The binder covers a surface of strands and adjoining loops on an (S)-ureidoglycine aminohydrolase cupin domain-containing protein from Rhodospirillales, where aromatic and small nonpolar side chains lie among charged ones. All structures and outcomes described here are computed predictions, and none has been measured in an experiment.

Target sequence: MIKRLVNAGGLPSADLEDWGKVAVPIGEPVAQLRGTSPTEKGKEPDFGIWECSPGKWQRQIKNAEFAHFVAGRCTFHAENGQVIDISAGDALYFPANSMGVWEIHETVRKTYILLP

Starting design, a helical minibinder of 74 residues: SEAERRFKLLERLFMEAEKLFEAVVARAKEKMPPEEFERVMKEIREFERGSEEDDLQLEVIYRQGRERLLRLMQ

Modelled complex:
Amino acid sequence: MIKRLVNAGGLPSADLEDWGKVAVPIGEPVAQLRGTSPTEKGKEPDFGIWECSPGKWQRQIKNAEFAHFVAGRCTFHAENGQVIDISAGDALYFPANSMGVWEIHETVRKTYILLP
Amino acid sequence: SEAERRFKLLERLFMEAEKLFEAVVARAKEKMPPEEFERVMKEIREFERGSEEDDLQLEVIYRQGRERLLRLMQ
Repeated sequence: MIKRLVNAGGLPSADLEDWGKVAVPIGEPVAQLRGTSPTEKGKEPDFGIWECSPGKWQRQIKNAEFAHFVAGRCTFHAENGQVIDISAGDALYFPANSMGVWEIHETVRKTYILLP
Repeated sequence: SEAERRFKLLERLFMEAEKLFEAVVARAKEKMPPEEFERVMKEIREFERGSEEDDLQLEVIYRQGRERLLRLMQ
């Protein structure tokens, strides 16, 4: 079944589900996650909308991921030394087990899909 | 490599935390008032959704979740 992420860039933050504070923050502010995913577990790859408020935090991107950022600004400091500045409009491919630190400057929002 | 050893350690820690969490969930389901149990579980599952495929965060969520449930059963 074809599924839609309706108005991903324009949907109010209040309409996203509270996905809690990041569990491995670095300093303050502590980033907070919101999102929605219409994914049917076991039947299709996880995809959805992910939103993150400002803060630095450690991240393991365990599954390979394609993501298109539709709002905000952030920097991913990869453990391999790569430093990637991301703005609204950018799309990224993260290899499986991309390890690093998110530095969220302005609340970011992305649409994403996790690849098996 | 060091990165690969860390990925394996993180996976083991996450899996152990999940196992301990699920054992406590089973006890909490029997001991807590049903409305309180469901409210707390909904909150924990929401955090889990934001941290899927991140063993670092899942370990913390499961550990803090089981500690929360244990306190509520006292």

The binder's first helix reaches target K62, E79, N97 and M99, and its second lies against target E17, W19 and G20. The loop that follows and the third helix meet the target around W57 to K62 and at A23. Each round mutates the working design, the best-ranked variant so far, and is compared with it.

## Round 1

What does L10S+D54Y, in the first helix and the loop, do to the starting design?

Result: A predicted loss. Binder L10 only grazes target Q60 and M99, whereas D54 forms a salt bridge with target R59 and a hydrogen bond to the Q60 backbone. Tyrosine cannot supply that charge, but the variant has no reliable modelled placement, and neither mutation can be blamed alone.

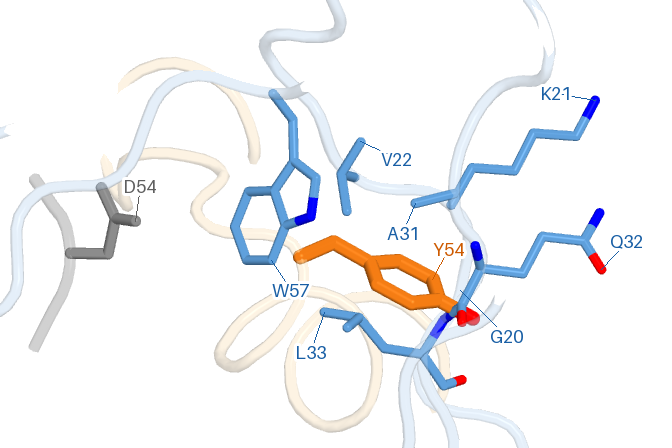
D54Y overlaid on the earlier pose near target V22, L33 and W57, with the old side chain gray, the new one orange and target residues blue. Only one of the repeated predictions is pictured each time, with dashes for its possible hydrogen bonds; the discussion ignores those that don't recur across predictions.

## Round 2

How does the loop mutation D54N fare alone?

Result: The modelled interaction gets weaker. Asparagine keeps roughly the shape of aspartate and can still form hydrogen bonds, but it is neutral. This suggests that the salt bridge to target R59 matters, although the variant's own contacts are uncertain.

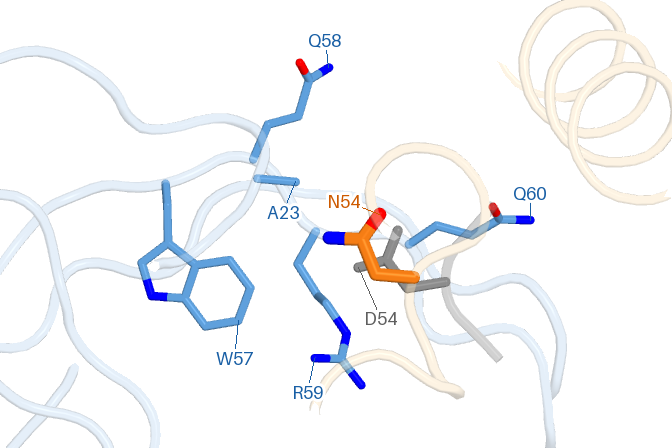
D54N beside target Q58, R59 and Q60.

## Round 3

What follows from E46R+E52Q, in the second helix and the loop?

Result: The pair is expected to reduce affinity. Binder E46 lightly touches target D18 and W19, while E52 pairs with target K41 and sits near the like-charged target D46. Glutamine would remove both attraction and repulsion. With no dependable pose, the cause stays open.

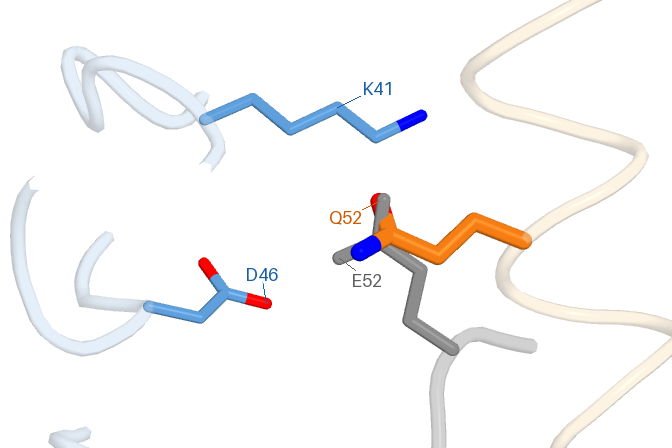
E52Q with target K41 and D46.

## Round 4

What if E46R is combined with Q57A in the third helix?

Result: E46R+Q57A gives a predicted loss. Binder Q57 hydrogen-bonds to the backbone of target A23 and rests against A23 and W57. Alanine has no amide for that bond and less surface for packing, a plausible cost, but the pose is unresolved and E46R may contribute.

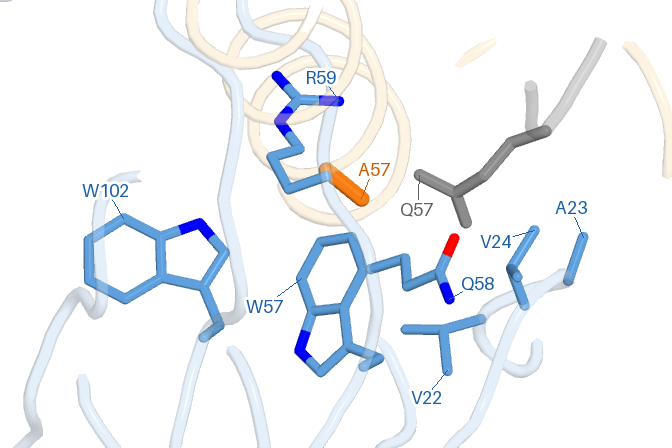
Q57A overlaid on the earlier pose, near target A23, V24 and W57.

## Round 5

What happens when E53D shortens an acidic loop side chain by one carbon?

Result: A large predicted gain, and E53D enters the working design. Binder E53 shares a backbone hydrogen bond with target K62 and leans on L114. Aspartate keeps these contacts and adds hydrogen bonds to the backbone of target K62 and N63 and to the N63 side chain. The shorter reach probably seats the carboxylate neatly against this target loop, despite the nearby negative charge of target E65. Binder Q57 also gains a backbone hydrogen bond and packing at target V24.

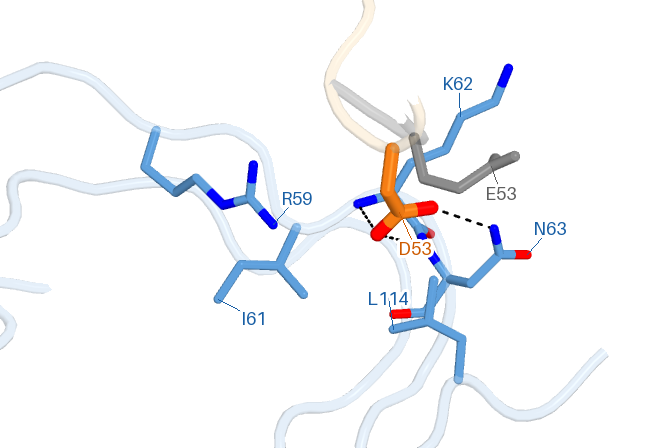
E53D among target R59, K62, N63 and L114.

## Round 6

How does the loop respond to amides in place of acids, with D53Q+D54N?

Result: The modelled interaction gets much weaker, and the binder cannot be placed with confidence. The mutations remove the carboxylates that engage target K62, N63 and R59. D54N was unfavorable alone in an earlier background, so the loss cannot be assigned wholly to D53Q.

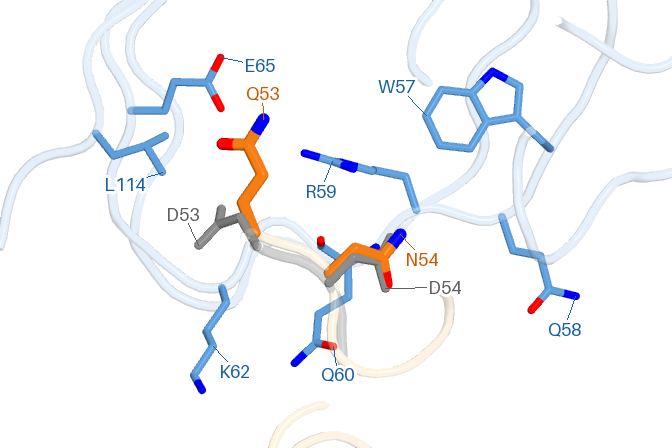
D53Q+D54N near target R59, Q60, K62 and L114.

## Round 7

What is the effect of trimming both a loop and a third-helix side chain with D53A+Q57A?

Result: A large predicted loss. Binder A53 retains only the backbone hydrogen bond with target K62. Binder A57 merely brushes target A23 and V24, where glutamine bonded to the backbone of A23, V24 and Q58, and binder V60 loses its contact with target A23. Both sites lose interactions, and their shares cannot be separated.

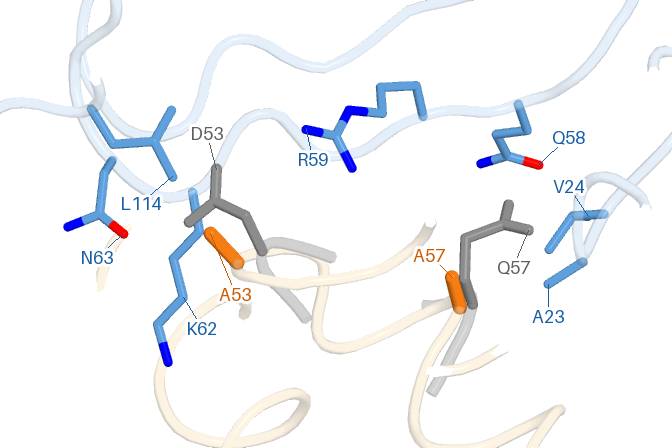
D53A+Q57A with target A23, V24, K62 and N63.

## Round 8

What comes of the charge reversals R27E+E52R, in the first helix and the loop?

Result: The pair is expected to enhance affinity, and both are carried forward. Position 52 trades its salt bridge with target K41 for one with target D46, formerly a like-charged neighbor, and adds a hydrogen bond to target Y112. Position 27 has no lasting target contact in either form. E52R is thus the likelier contributor, though it is not tested alone.

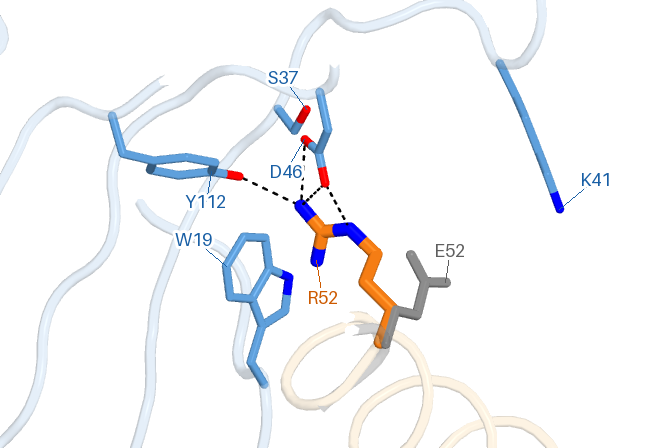
E52R among target W19, K41, D46 and Y112.

## Round 9

How does the second helix take E46R+S51L?

Result: The modelled interaction weakens. Binder R46 replaces a repulsion from target D18 with a salt bridge, and L51 packs against target L33 and W57, where serine only skimmed L33. However, binder R49 loses its hydrogen bond to the target S37 backbone. The new contacts may come at the price of a poorer fit nearby.

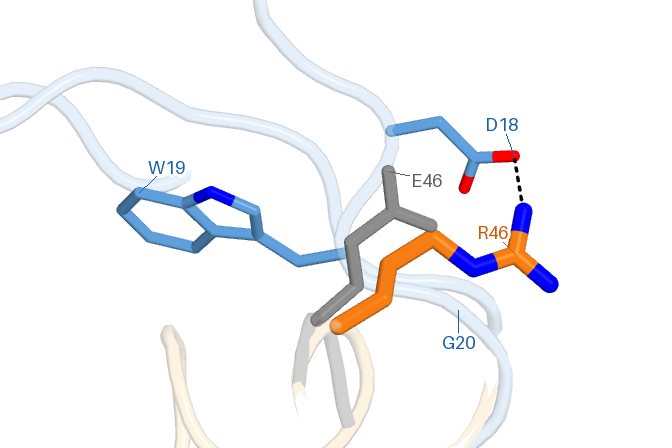
E46R beside target D18, W19 and G20.

## Round 10

What does E46K do by itself?

Result: It brings a predicted loss. Lysine forms a salt bridge with target D18 and lies against D18 and W19, where glutamate faced D18 with a like charge. That looks favorable, so the contacts do not explain the outcome.

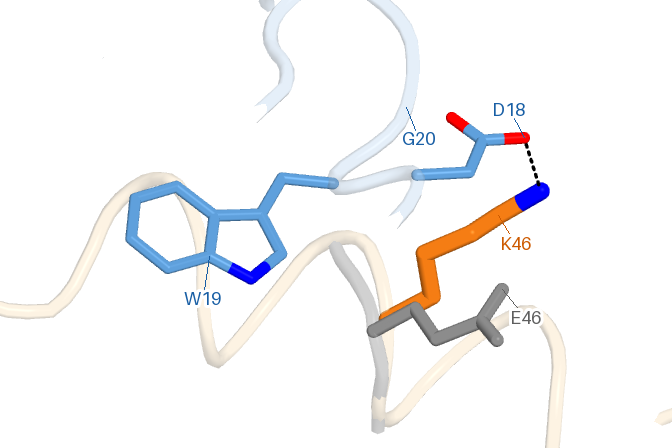
E46K beside target D18, W19 and G20.

## Round 11

What happens when D53I puts a branched, nonpolar residue in the loop?

Result: This is expected to reduce affinity sharply. In the working design, D53 has a salt bridge to target R59 as well as its hydrogen bonds with K62 and N63. An isoleucine side chain can make neither kind of interaction, which probably accounts for the loss, though no trustworthy pose emerges.

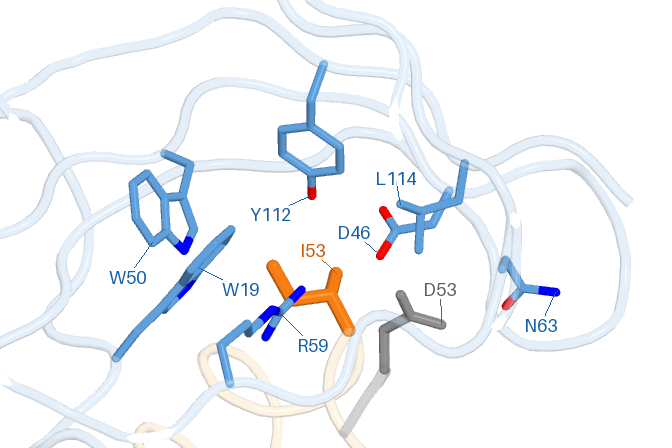
D53I near target R59, N63, Y112 and L114.

## Round 12

How does an aromatic ring at the end of the second helix, from S51F, change things?

Result: The predicted loss is large. Phenylalanine contacts target V22, L33 and W57, far more than serine does. Meanwhile, the hydrogen bonds from binder R52 to target Y112 and from binder D53 to target N63 disappear. The added bulk seems to shift the neighboring binder loop.

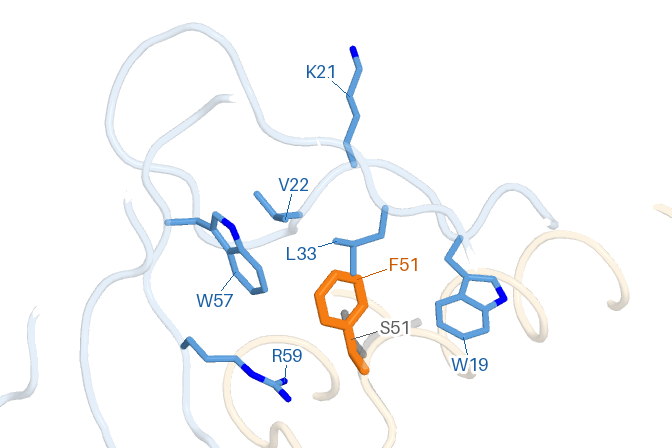
S51F with target V22, L33 and W57.

## Round 13

What does D53A+Q57A do now that the working design includes R27E+E52R?

Result: Again the modelled interaction gets far weaker, this time without a reliable pose. The alanines remove side chains that bond to the target around K62 and A23. Binder R52 apparently cannot make up for them.

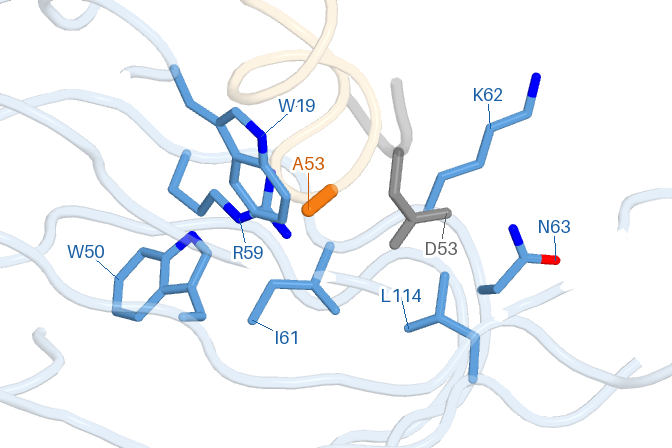
D53A overlaid on the earlier pose, near target R59, K62 and N63.

## Round 14

How does D53L, with a shape like aspartate's but no charge, compare?

Result: It gives a large predicted loss. Leucine keeps only the packing against target L114, giving up R59, K62 and N63. Binder R49, R52 and Q57 also lose hydrogen bonds. Taken with the other variants at position 53, this implies that the site needs both a carboxylate and a short reach.

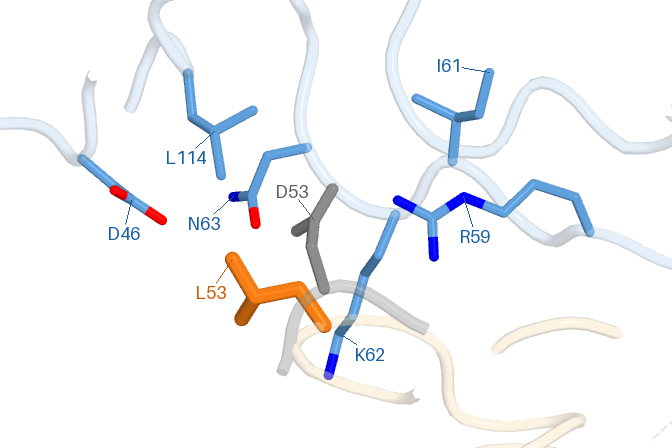
D53L among target R59, K62, N63 and L114.

## Round 15

What does E46R do with no accompanying mutation?

Result: Predicted affinity is essentially unchanged, and the working design keeps E46. Arginine swaps the repulsion from target D18 for a salt bridge and a hydrogen bond to its backbone, and also touches target W19. As with lysine, pairing the charges brings no benefit. This result points to S51L as the likely source of the loss in round 9.

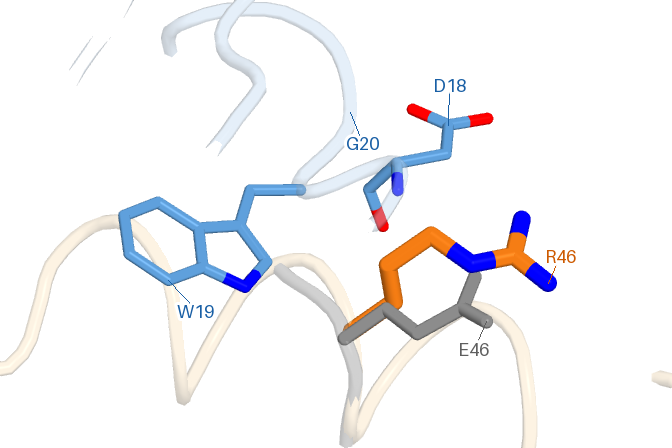
E46R with target D18, W19 and G20.

## Round 16

What is the effect of R49V in the second helix?

Result: The modelled interaction becomes much weaker. Binder R49 forms a salt bridge with target E17, lies against W19 and hydrogen-bonds to the S37 backbone. Short, nonpolar valine presumably cannot span these partners, though the variant's placement is uncertain.

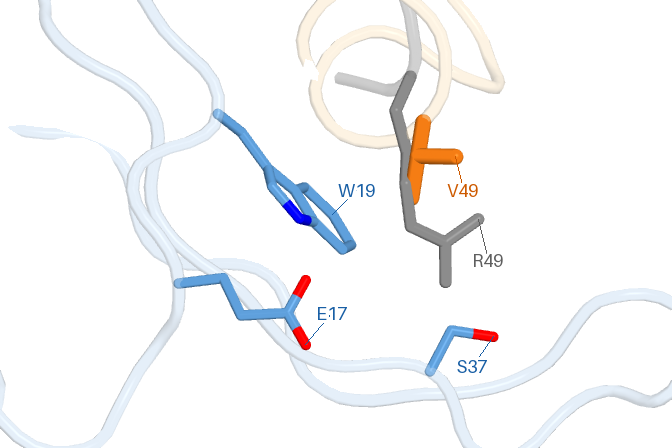
R49V with target E17, W19 and S37.

## Round 17

What happens when F47Q exchanges a ring for an amide in the second helix?

Result: A predicted gain, so F47Q joins the working design. Phenylalanine rests on target G20. Glutamine keeps that contact and adds a hydrogen bond to the target K21 backbone, while binder V60 gains contact with target V24. This exposed stretch of backbone appears to suit a polar partner.

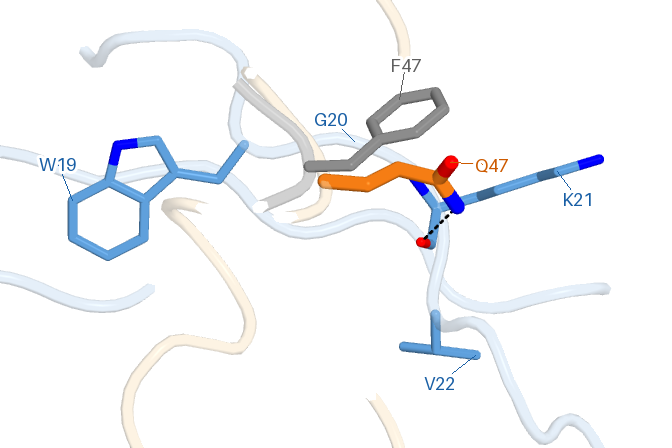
F47Q beside target W19, G20 and K21.

## Round 18

How does S51Y, which offers both a ring and a hydroxyl, fare?

Result: It is expected to reduce affinity greatly. Where serine hardly meets target L33, tyrosine packs against V22, L33 and W57 and hydrogen-bonds to the backbone of G20, K21 and V22. Yet binder E46 loses its packing on target D18 and W19, and binder R52 exchanges its hydrogen bond to target Y112 for one to S37. As with phenylalanine, bulk here probably displaces its neighbors.

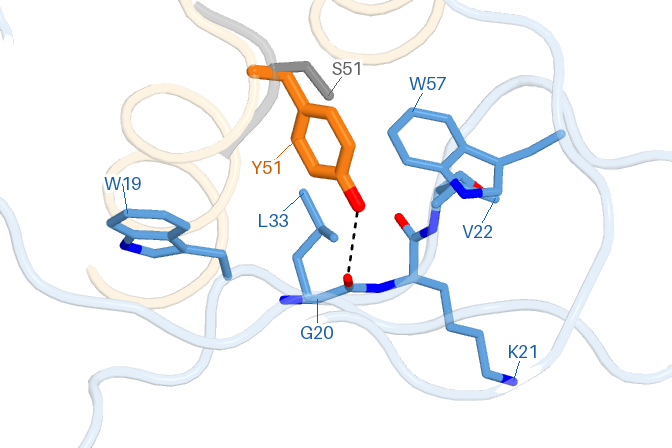
S51Y among target G20, K21, V22, L33 and W57.

## What this target wants

The best design overall carries R27E+F47Q+E52R+E53D, a large predicted gain over the start, and its interface is modelled with confidence.

Final sequence: SEAERRFKLLERLFMEAEKLFEAVVAEAKEKMPPEEFERVMKEIREQERGSRDDDLQLEVIYRQGRERLLRLMQ

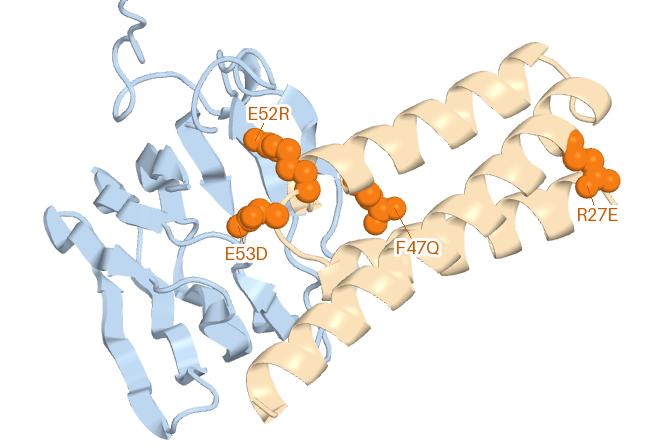
The final complex, with the target pale blue, the binder pale orange and the side chains that differ from the start as orange spheres.

The predictions favor an interface centered on the binder's loop. Position 53 needs aspartate, short and charged, to engage target R59, K62 and N63. Position 54 does best with its acid facing target R59, and arginine at 52 appears to suit target D46 and Y112.

On either side, the models favor long polar side chains: arginine at 49 for target E17 and W19, and glutamine at 47 for the target K21 backbone. Glutamine at 57 bonds to the backbone of target A23, V24 and Q58 and looks worth keeping, though it is only changed alongside other mutations. Binder R6, E11 and D55 add salt bridges, and F7, L56, V60 and I61 add packing, but their preferences are untested.

The predictions argue against neutralizing the acids at 53 and 54, putting valine at 49, or replacing the small serine at 51 with a bulky residue, and they show no benefit from a positive charge at 46. On this surface they favor changes that add well-placed polar contacts while leaving the loop's existing hydrogen bonds intact.